A phenylalanine on a β-strand marks this site on a NUDIX domain-containing protein from Bacillales. Around it lie other nonpolar side chains and a few polar ones, and facing it is a helical minibinder of 84 residues. All structures and outcomes here are computed predictions, and none has been tested in the laboratory.

Target: MNFPVSIKGIIIREDNVLLLKNERNEWELPGGRLEKGEAPQKCLIREIKEELNIDCTVKQLVDTWVYEVLPGKQVFIVIYYCECDDFSQLKISEEHVEYGWVSLSKLKQSQIPEGYLNSIFKVI

Starting binder: MKNLTKKKQLLRKFYEEGVEELFRDLGGEIPFKDELIKQSEAELDEALEGDVDGMTEFEIRSAALEIKLNLAFAAVEAQEEAEQ

Here is the predicted structure of the unmutated complex.
Amino acid sequence: MNFPVSIKGIIIREDNVLLLKNERNEWELPGGRLEKGEAPQKCLIREIKEELNIDCTVKQLVDTWVYEVLPGKQVFIVIYYCECDDFSQLKISEEHVEYGWVSLSKLKQSQIPEGYLNSIFKVI
Amino acid sequence: MKNLTKKKQLLRKFYEEGVEELFRDLGGEIPFKDELIKQSEAELDEALEGDVDGMTEFEIRSAALEIKLNLAFAAVEAQEEAEQ
Repeated sequence: MNFPVSIKGIIIREDNVLLLKNERNEWELPGGRLEKGEAPQKCLIREIKEELNIDCTVKQLVDTWVYEVLPGKQVFIVIYYCECDDFSQLKISEEHVEYGWVSLSKLKQSQIPEGYLNSIFKVI
Repeated sequence: MKNLTKKKQLLRKFYEEGVEELFRDLGGEIPFKDELIKQSEAELDEALEGDVDGMTEFEIRSAALEIKLNLAFAAVEAQEEAEQ
């Protein structure tokens, strides 16, 4: 696939969304790059397990949008709503600085790209 | 013959907006574009025959996005094959 695709997941618990903080000190949704021949839902389950060590169920497709990382360099973002029943084993990988349960009421005050904000508010 | 219900009109609206956005964002020549769109419209027709009136707006938007995603993957695959 000539157009890179990233599959991201929205996980909400008691009015908080599960986010990962990247090297630029910005919040982003968990998930990652779709591999060749991989179903989007399987990609998301795999990436969330790798990044956060939790098992999720992929639910509704929430949003798609194109993120232009650099001029002429685009990533197709695909965002699902996800559910997880057990967070007791939650542990971030080395890929991210930290994780956080960020309040939906304070999300607009957080350092998070607008595209992810727009997607999260389509769930609620 | 009846017009589409308000919720079915919303599904069609989200679908049409999504298709327009997709081809704007992909750019370039899309091989077999008319055939891909026809297949996508068949998926929309099937969705419209379902219980759309019993769905929330969120579920309706999600249904339109599923059709958009299928079209997106088909379009990208067609472009990749033409470049070989």

The binder's first helix sets Leu22, Asp25 and Leu26 against target Phe76, Val66 and Phe3, respectively. Its third helix follows the target strand from Gln60 to Thr64, then reaches Val78, Phe76, Val5, Leu34 and Pro40. Each round changes binder residues in the parent, the best design so far, and is judged against it.

## Round 1: Positions 65 and 68

Leu65Ser/Lys68Leu ranks far worse. In the parent, Leu65 lies across target Leu61, Val62 and Asp63, whereas the small serine reaches only Leu61. Leucine at 68 cannot replace the lysine's hydrogen bond to target Thr64. Nonpolar packing and a polar link disappear together, and either loss could be responsible.

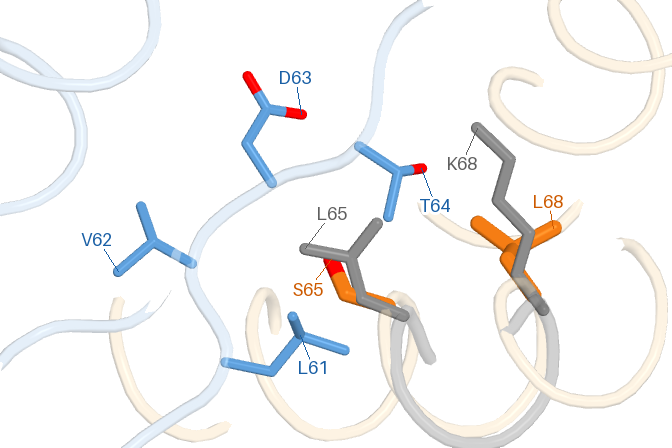
Leu65Ser/Lys68Leu beside target Leu61, Val62, Asp63 and Thr64, with old side chains gray, new ones orange and target residues blue. Each close-up shows one of several predicted models, with close polar atoms joined by dashes; only those that persist from model to model count as bonds in the text.

## Round 2: Four changes on two helices

Leu22Lys/Ser62Asp/Leu65Ile/Lys68Arg also falls far below the parent. No reliable binding arrangement is predicted, so the new contacts cannot be read. Plausible liabilities include a charge where Leu22 meets target Phe76, and a carboxylate where Ser62 hydrogen-bonds to the backbone of target Leu61.

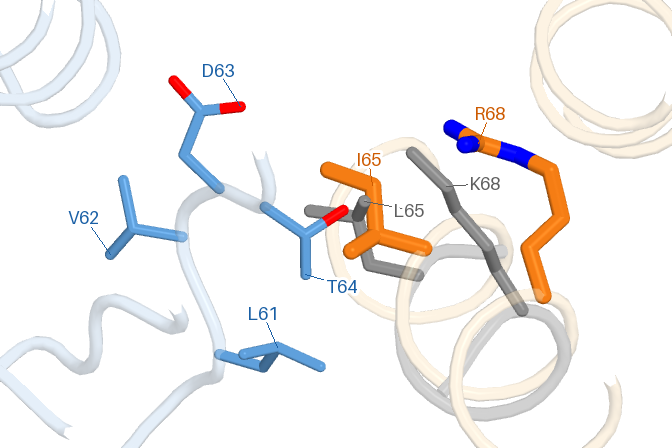
Leu65Ile/Lys68Arg laid onto the parent's pose, near target Leu61, Val62, Asp63 and Thr64.

## Round 3: Three acids and a ring

Asp25Glu/Glu66Gln/Phe73Gly/Glu80Thr is computed to be strongly unfavorable. Glu25 still meets target Val66, while Gln66 only grazes target Leu61. The conspicuous loss is the Phe73 ring, which covers target Val5, Leu34 and Pro40 in the parent. Glycine leaves that patch bare and tends to destabilize helices, making it the likeliest cause.

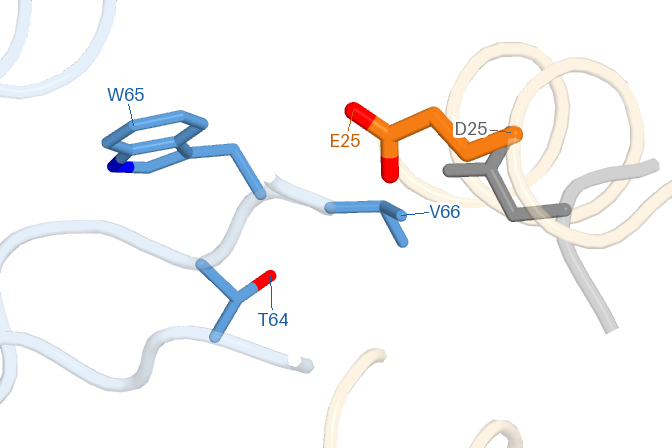
Asp25Glu beside target Thr64, Trp65 and Val66.

## Round 4: Positions 23 and 76

With Phe23Leu/Val76Met, the modelled interface improves greatly, and this design becomes the parent. The binder's short Val76 scarcely reaches target Phe3, but the longer, flexible methionine settles against both Phe3 and Phe76 of the target. Filling this space probably helps. Position 23 has no lasting target contact in either form, though it could contribute through the binder's own packing.

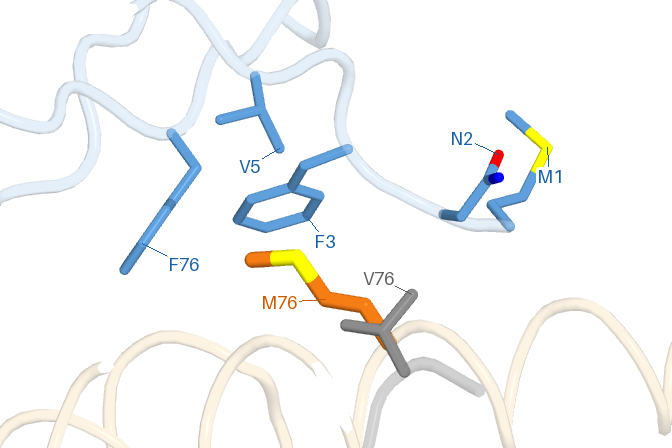
Val76Met among target Met1, Asn2, Phe3, Val5 and Phe76.

## Round 5: Two glutamates

Glu66Gln/Glu83Leu leaves the ranking essentially unchanged, and the parent is kept. Gln66 loosens the contact with target Leu61. Leu83 gives up the glutamate's packing on target Met1 and its hydrogen bond to that residue's backbone. Neither glutamate appears essential, which also suggests that Glu66Gln is not the main problem in round 3.

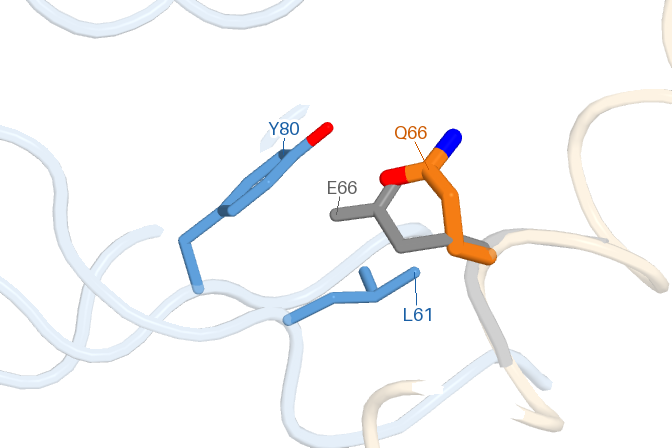
Glu66Gln near target Leu61 and Tyr80.

## Round 6: Positions 25, 62, 65 and 83

Under Asp25Tyr/Ser62Asn/Leu65Ile/Glu83Trp, the modelled interaction gets much weaker. Tyr25 extends beyond target Val66 to Phe3, Gln74 and Phe76, and Trp83 trades target Met1 for Asn2. Along the strand, Asn62 keeps the backbone hydrogen bond but leaves target Gln60, while Ile65 and Phe58 both lose target Val62. The β-branched isoleucine may fit poorly here; whatever the cause, the tyrosine's wider reach does not rescue the design.

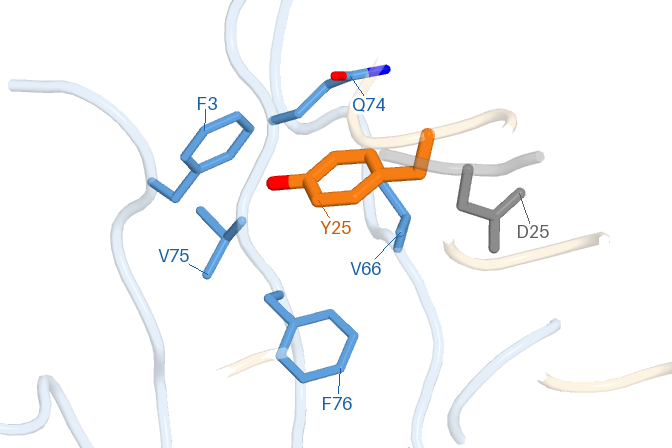
Asp25Tyr with target Phe3, Val66, Gln74, Val75 and Phe76.

## Round 7: Positions 2, 18, 40 and 72

Lys2Met/Gly18Leu/Ser40Ala/Ala72Phe ranks better, and all four changes are carried forward. Only position 72 touches the target steadily. Alanine there meets just Phe76, whereas phenylalanine spans Phe3, Val5 and Phe76, a nonpolar cluster well suited to an aromatic ring. Binder Met76 loses its contact with target Phe76.

Elsewhere, binder Arg61 gains a salt bridge to target Asp63 and a hydrogen bond to the Val62 backbone, although it approaches the like charge of target Lys122. The new ring is the most direct explanation for the gain, but Leu18 and Ala40 may also stabilize their helices.

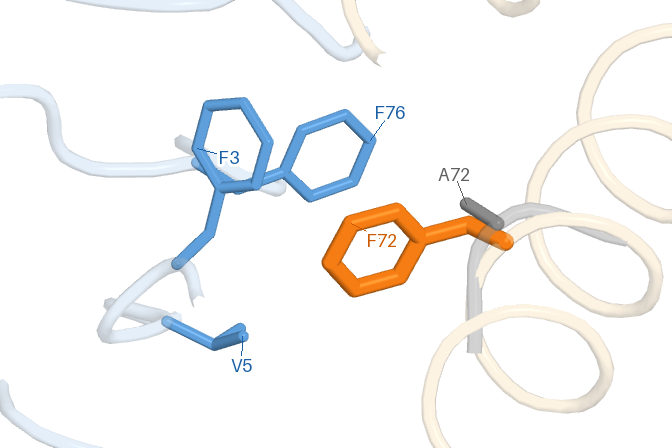
Ala72Phe beside target Phe3, Val5 and Phe76.

## Round 8: Exchanging leucine and phenylalanine

Leu69Phe/Phe72Leu scores far below the new parent. Phe69 retains target Leu61 and Val78 and adds Pro40, but Leu72 withdraws from target Phe3 and Val5, keeping only Phe76. The binder's overall composition is identical, so the placement of the ring evidently matters.

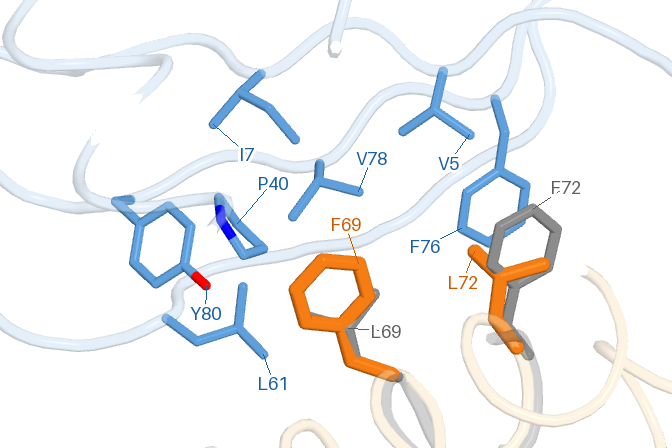
Leu69Phe/Phe72Leu among target Val5, Pro40, Leu61, Phe76 and Val78.

## Round 9: Positions 58 and 68

The modelled interface deteriorates sharply with Phe58Ser/Lys68Arg. Ser58 replaces packing against target Gln60 and Val62 with hydrogen bonds to Gln60. Arg68 preserves the lysine's hydrogen bonds to target Thr64, including its backbone. Hydrogen bonds that compete with water may be poor compensation for nonpolar bulk, though a cost from the larger arginine cannot be excluded.

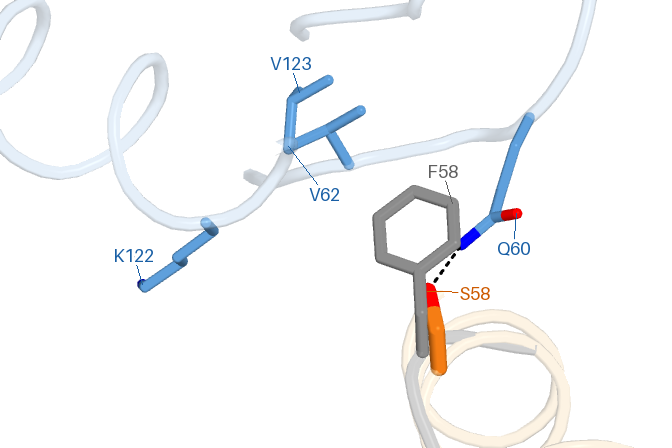
Phe58Ser near target Gln60, Val62, Lys122 and Val123.

## Round 10: Along the third helix

Glu59Leu/Arg61Val/Glu66Asp/Met76Val ranks far worse, and the prediction finds no dependable placement for the binder. Val61 cannot make the arginine's salt bridge to target Asp63, and Val76 reverses a change from round 4. Valine and aspartate also favor helices less than the residues they replace, but the cause remains unresolved.

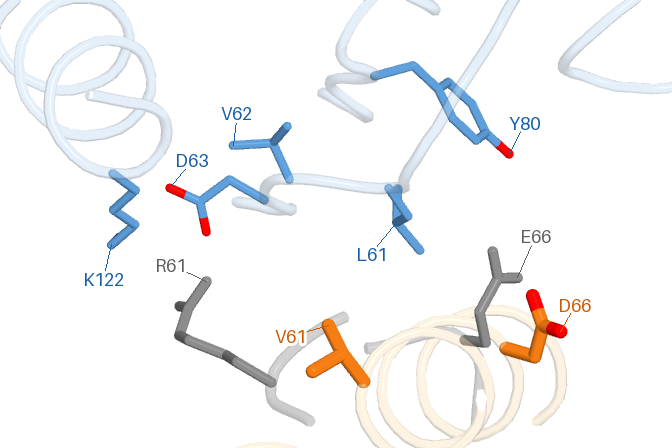
Arg61Val/Glu66Asp laid onto the parent's pose, near target Leu61, Val62, Asp63, Tyr80 and Lys122.

## Round 11: Rearranging charges

Leu22Gln/Arg61Lys/Ser62Glu/Glu80Lys is computed to be unfavorable. Gln22 still touches target Phe76, and Glu62 keeps the hydrogen bond to the target Leu61 backbone. Lys61, however, loses the arginine's links to target Val62 and Asp63 while staying near Lys122. Reversing the charge at 80 removes a salt bridge to target Lys36. Poorer charge pairing is a reasonable explanation.

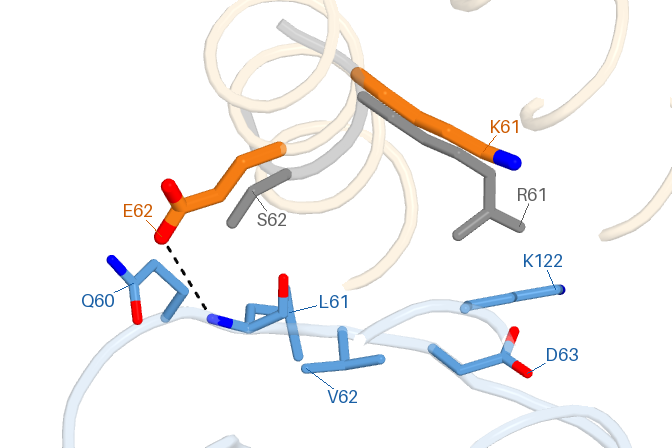
Arg61Lys/Ser62Glu beside target Gln60, Leu61, Val62, Asp63 and Lys122.

## Round 12: Positions 26 and 80

With Leu26Lys/Glu80Met, the modelled interaction gets weaker. Leu26 rests on target Met1 and Phe3 in the parent; lysine, whose charged tip prefers water, holds neither. Binder Leu22 also slips off target Phe76. Since Met80 forfeits the salt bridge to target Lys36 as well, either change could account for the decline.

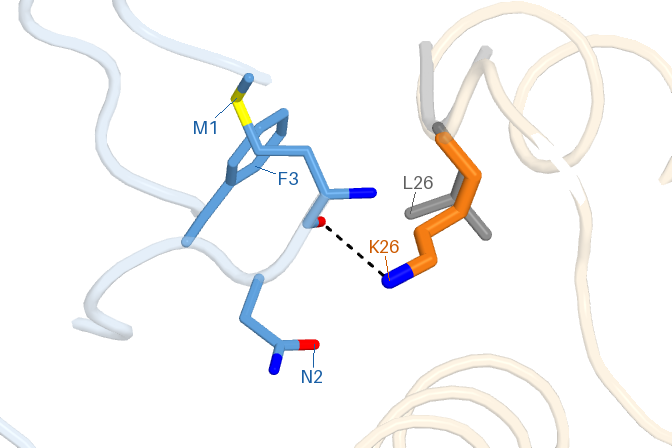
Leu26Lys near target Met1, Asn2 and Phe3.

## Round 13: Two leucines become aromatic

Leu26Trp/Leu65Phe ranks about level with the parent, which stays in place. Phe65 keeps the leucine's contacts and adds target Thr64 and Lys122, while Trp26 retains target Met1 but loses Phe3. Binder Arg61 lets go of target Val62 and Asp63, and Leu22 leaves target Phe76. The larger side chains seem to be accommodated, with gains and losses perhaps cancelling.

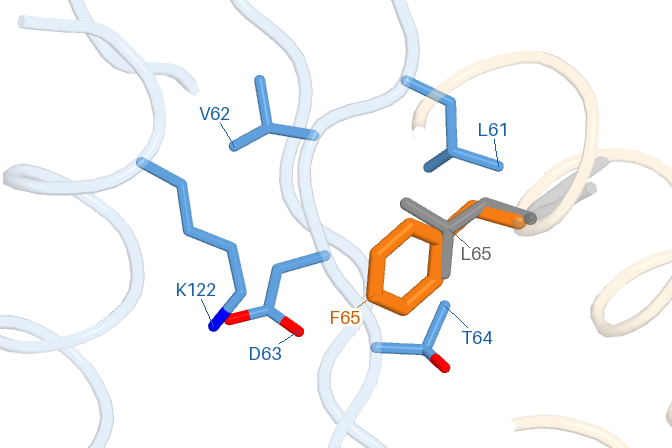
Leu65Phe against target Leu61, Val62, Asp63, Thr64 and Lys122.

## Round 14: Positions 58, 59, 62 and 72

Phe58Val/Glu59Pro/Ser62Gly/Phe72Met scores far below the parent. Met72 touches target Phe76 but misses Phe3 and Val5. Val58 only brushes the target, and Gly62 loses the hydrogen bond to the target Leu61 backbone. Proline and glycine close together may also unsettle the third helix, adding to the lost packing.

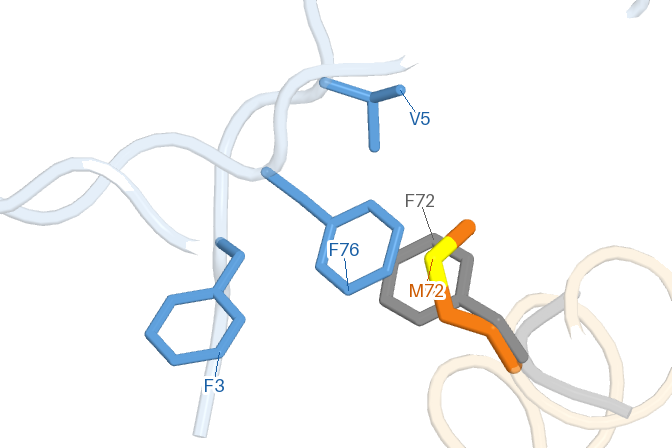
Phe72Met beside target Phe3, Val5 and Phe76.

## Round 15: Positions 14, 29, 45 and 58

Phe14Tyr/Glu29Pro/Asp45Glu/Phe58Ile makes no clear difference to the ranking and is not adopted. The first three positions have little or no target contact. Ile58 gives up packing on target Gln60 and Val62 and merely skims Lys122 and Val123. The ring at 58 therefore looks dispensable, so its lost contacts alone are unlikely to explain round 9.

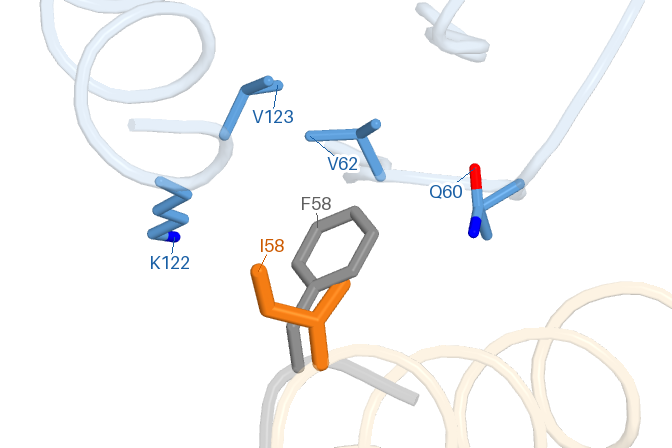
Phe58Ile near target Gln60, Val62, Lys122 and Val123.

## Round 16: Two phenylalanines

Phe58Val/Phe72Leu ranks worse. Val58 makes only a glancing contact with target Gln60, and Leu72 again loses target Phe3 and Val5. Given the tolerance of isoleucine at 58, position 72 is the likelier cause. The steeper fall in round 8, which shares Phe72Leu, hints that Leu69Phe carries its own cost.

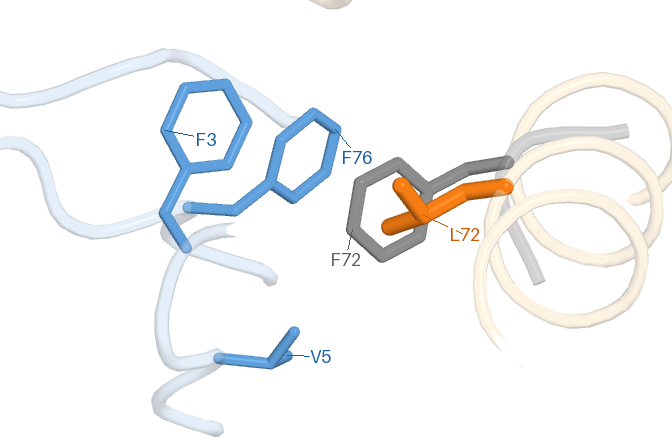
Phe72Leu beside target Phe3, Val5 and Phe76.

## What the target wants

The best design is that of round 7, combining Lys2Met/Gly18Leu/Phe23Leu/Ser40Ala/Ala72Phe/Val76Met. It ranks far better than the start, and its interface is predicted with confidence.

Final binder: MMNLTKKKQLLRKFYEELVEELLRDLGGEIPFKDELIKQAEAELDEALEGDVDGMTEFEIRSAALEIKLNLFFAAMEAQEEAEQ

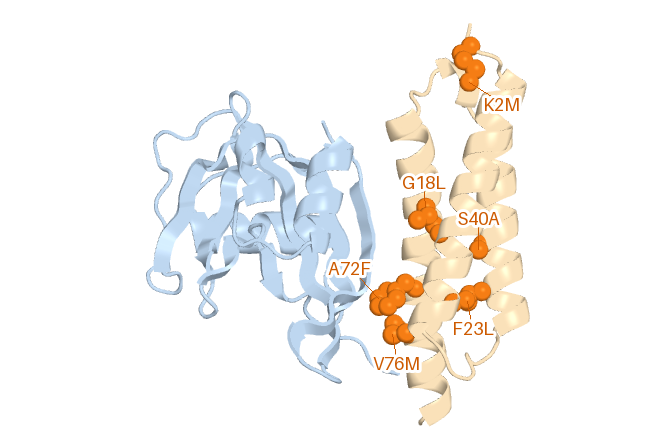
The final complex, with the target pale blue, the binder pale orange and side chains that differ from the start as orange spheres.

The predictions favor a run of nonpolar side chains along the binder's third helix, although no change is tested alone. Phenylalanine at 72 covers target Phe3, Val5 and Phe76, as neither leucine nor methionine does. Phe73 covers target Leu34 and Pro40, and the long Met76 ends up against target Met1. Leucines at 65 and 69 flank target Leu61, with phenylalanine apparently tolerated at 65. From the first helix, Leu22 and Leu26 add cover for target Phe76, Met1 and Phe3.

The favored polar residues have specific partners on the target: Arg61 with Asp63, Ser62 with the Leu61 backbone, Lys68 with Thr64 and Glu80 with Lys36. Positions 58, 66 and 83 appear more forgiving of some substitutions.

The predictions argue against shrinking the side chains at 65, 72 or 73, putting lysine at 22 or 26, or introducing glycine or proline into the third helix. Isoleucine at 65 and arginine at 68 also warrant caution, since they appear only in designs that rank far worse.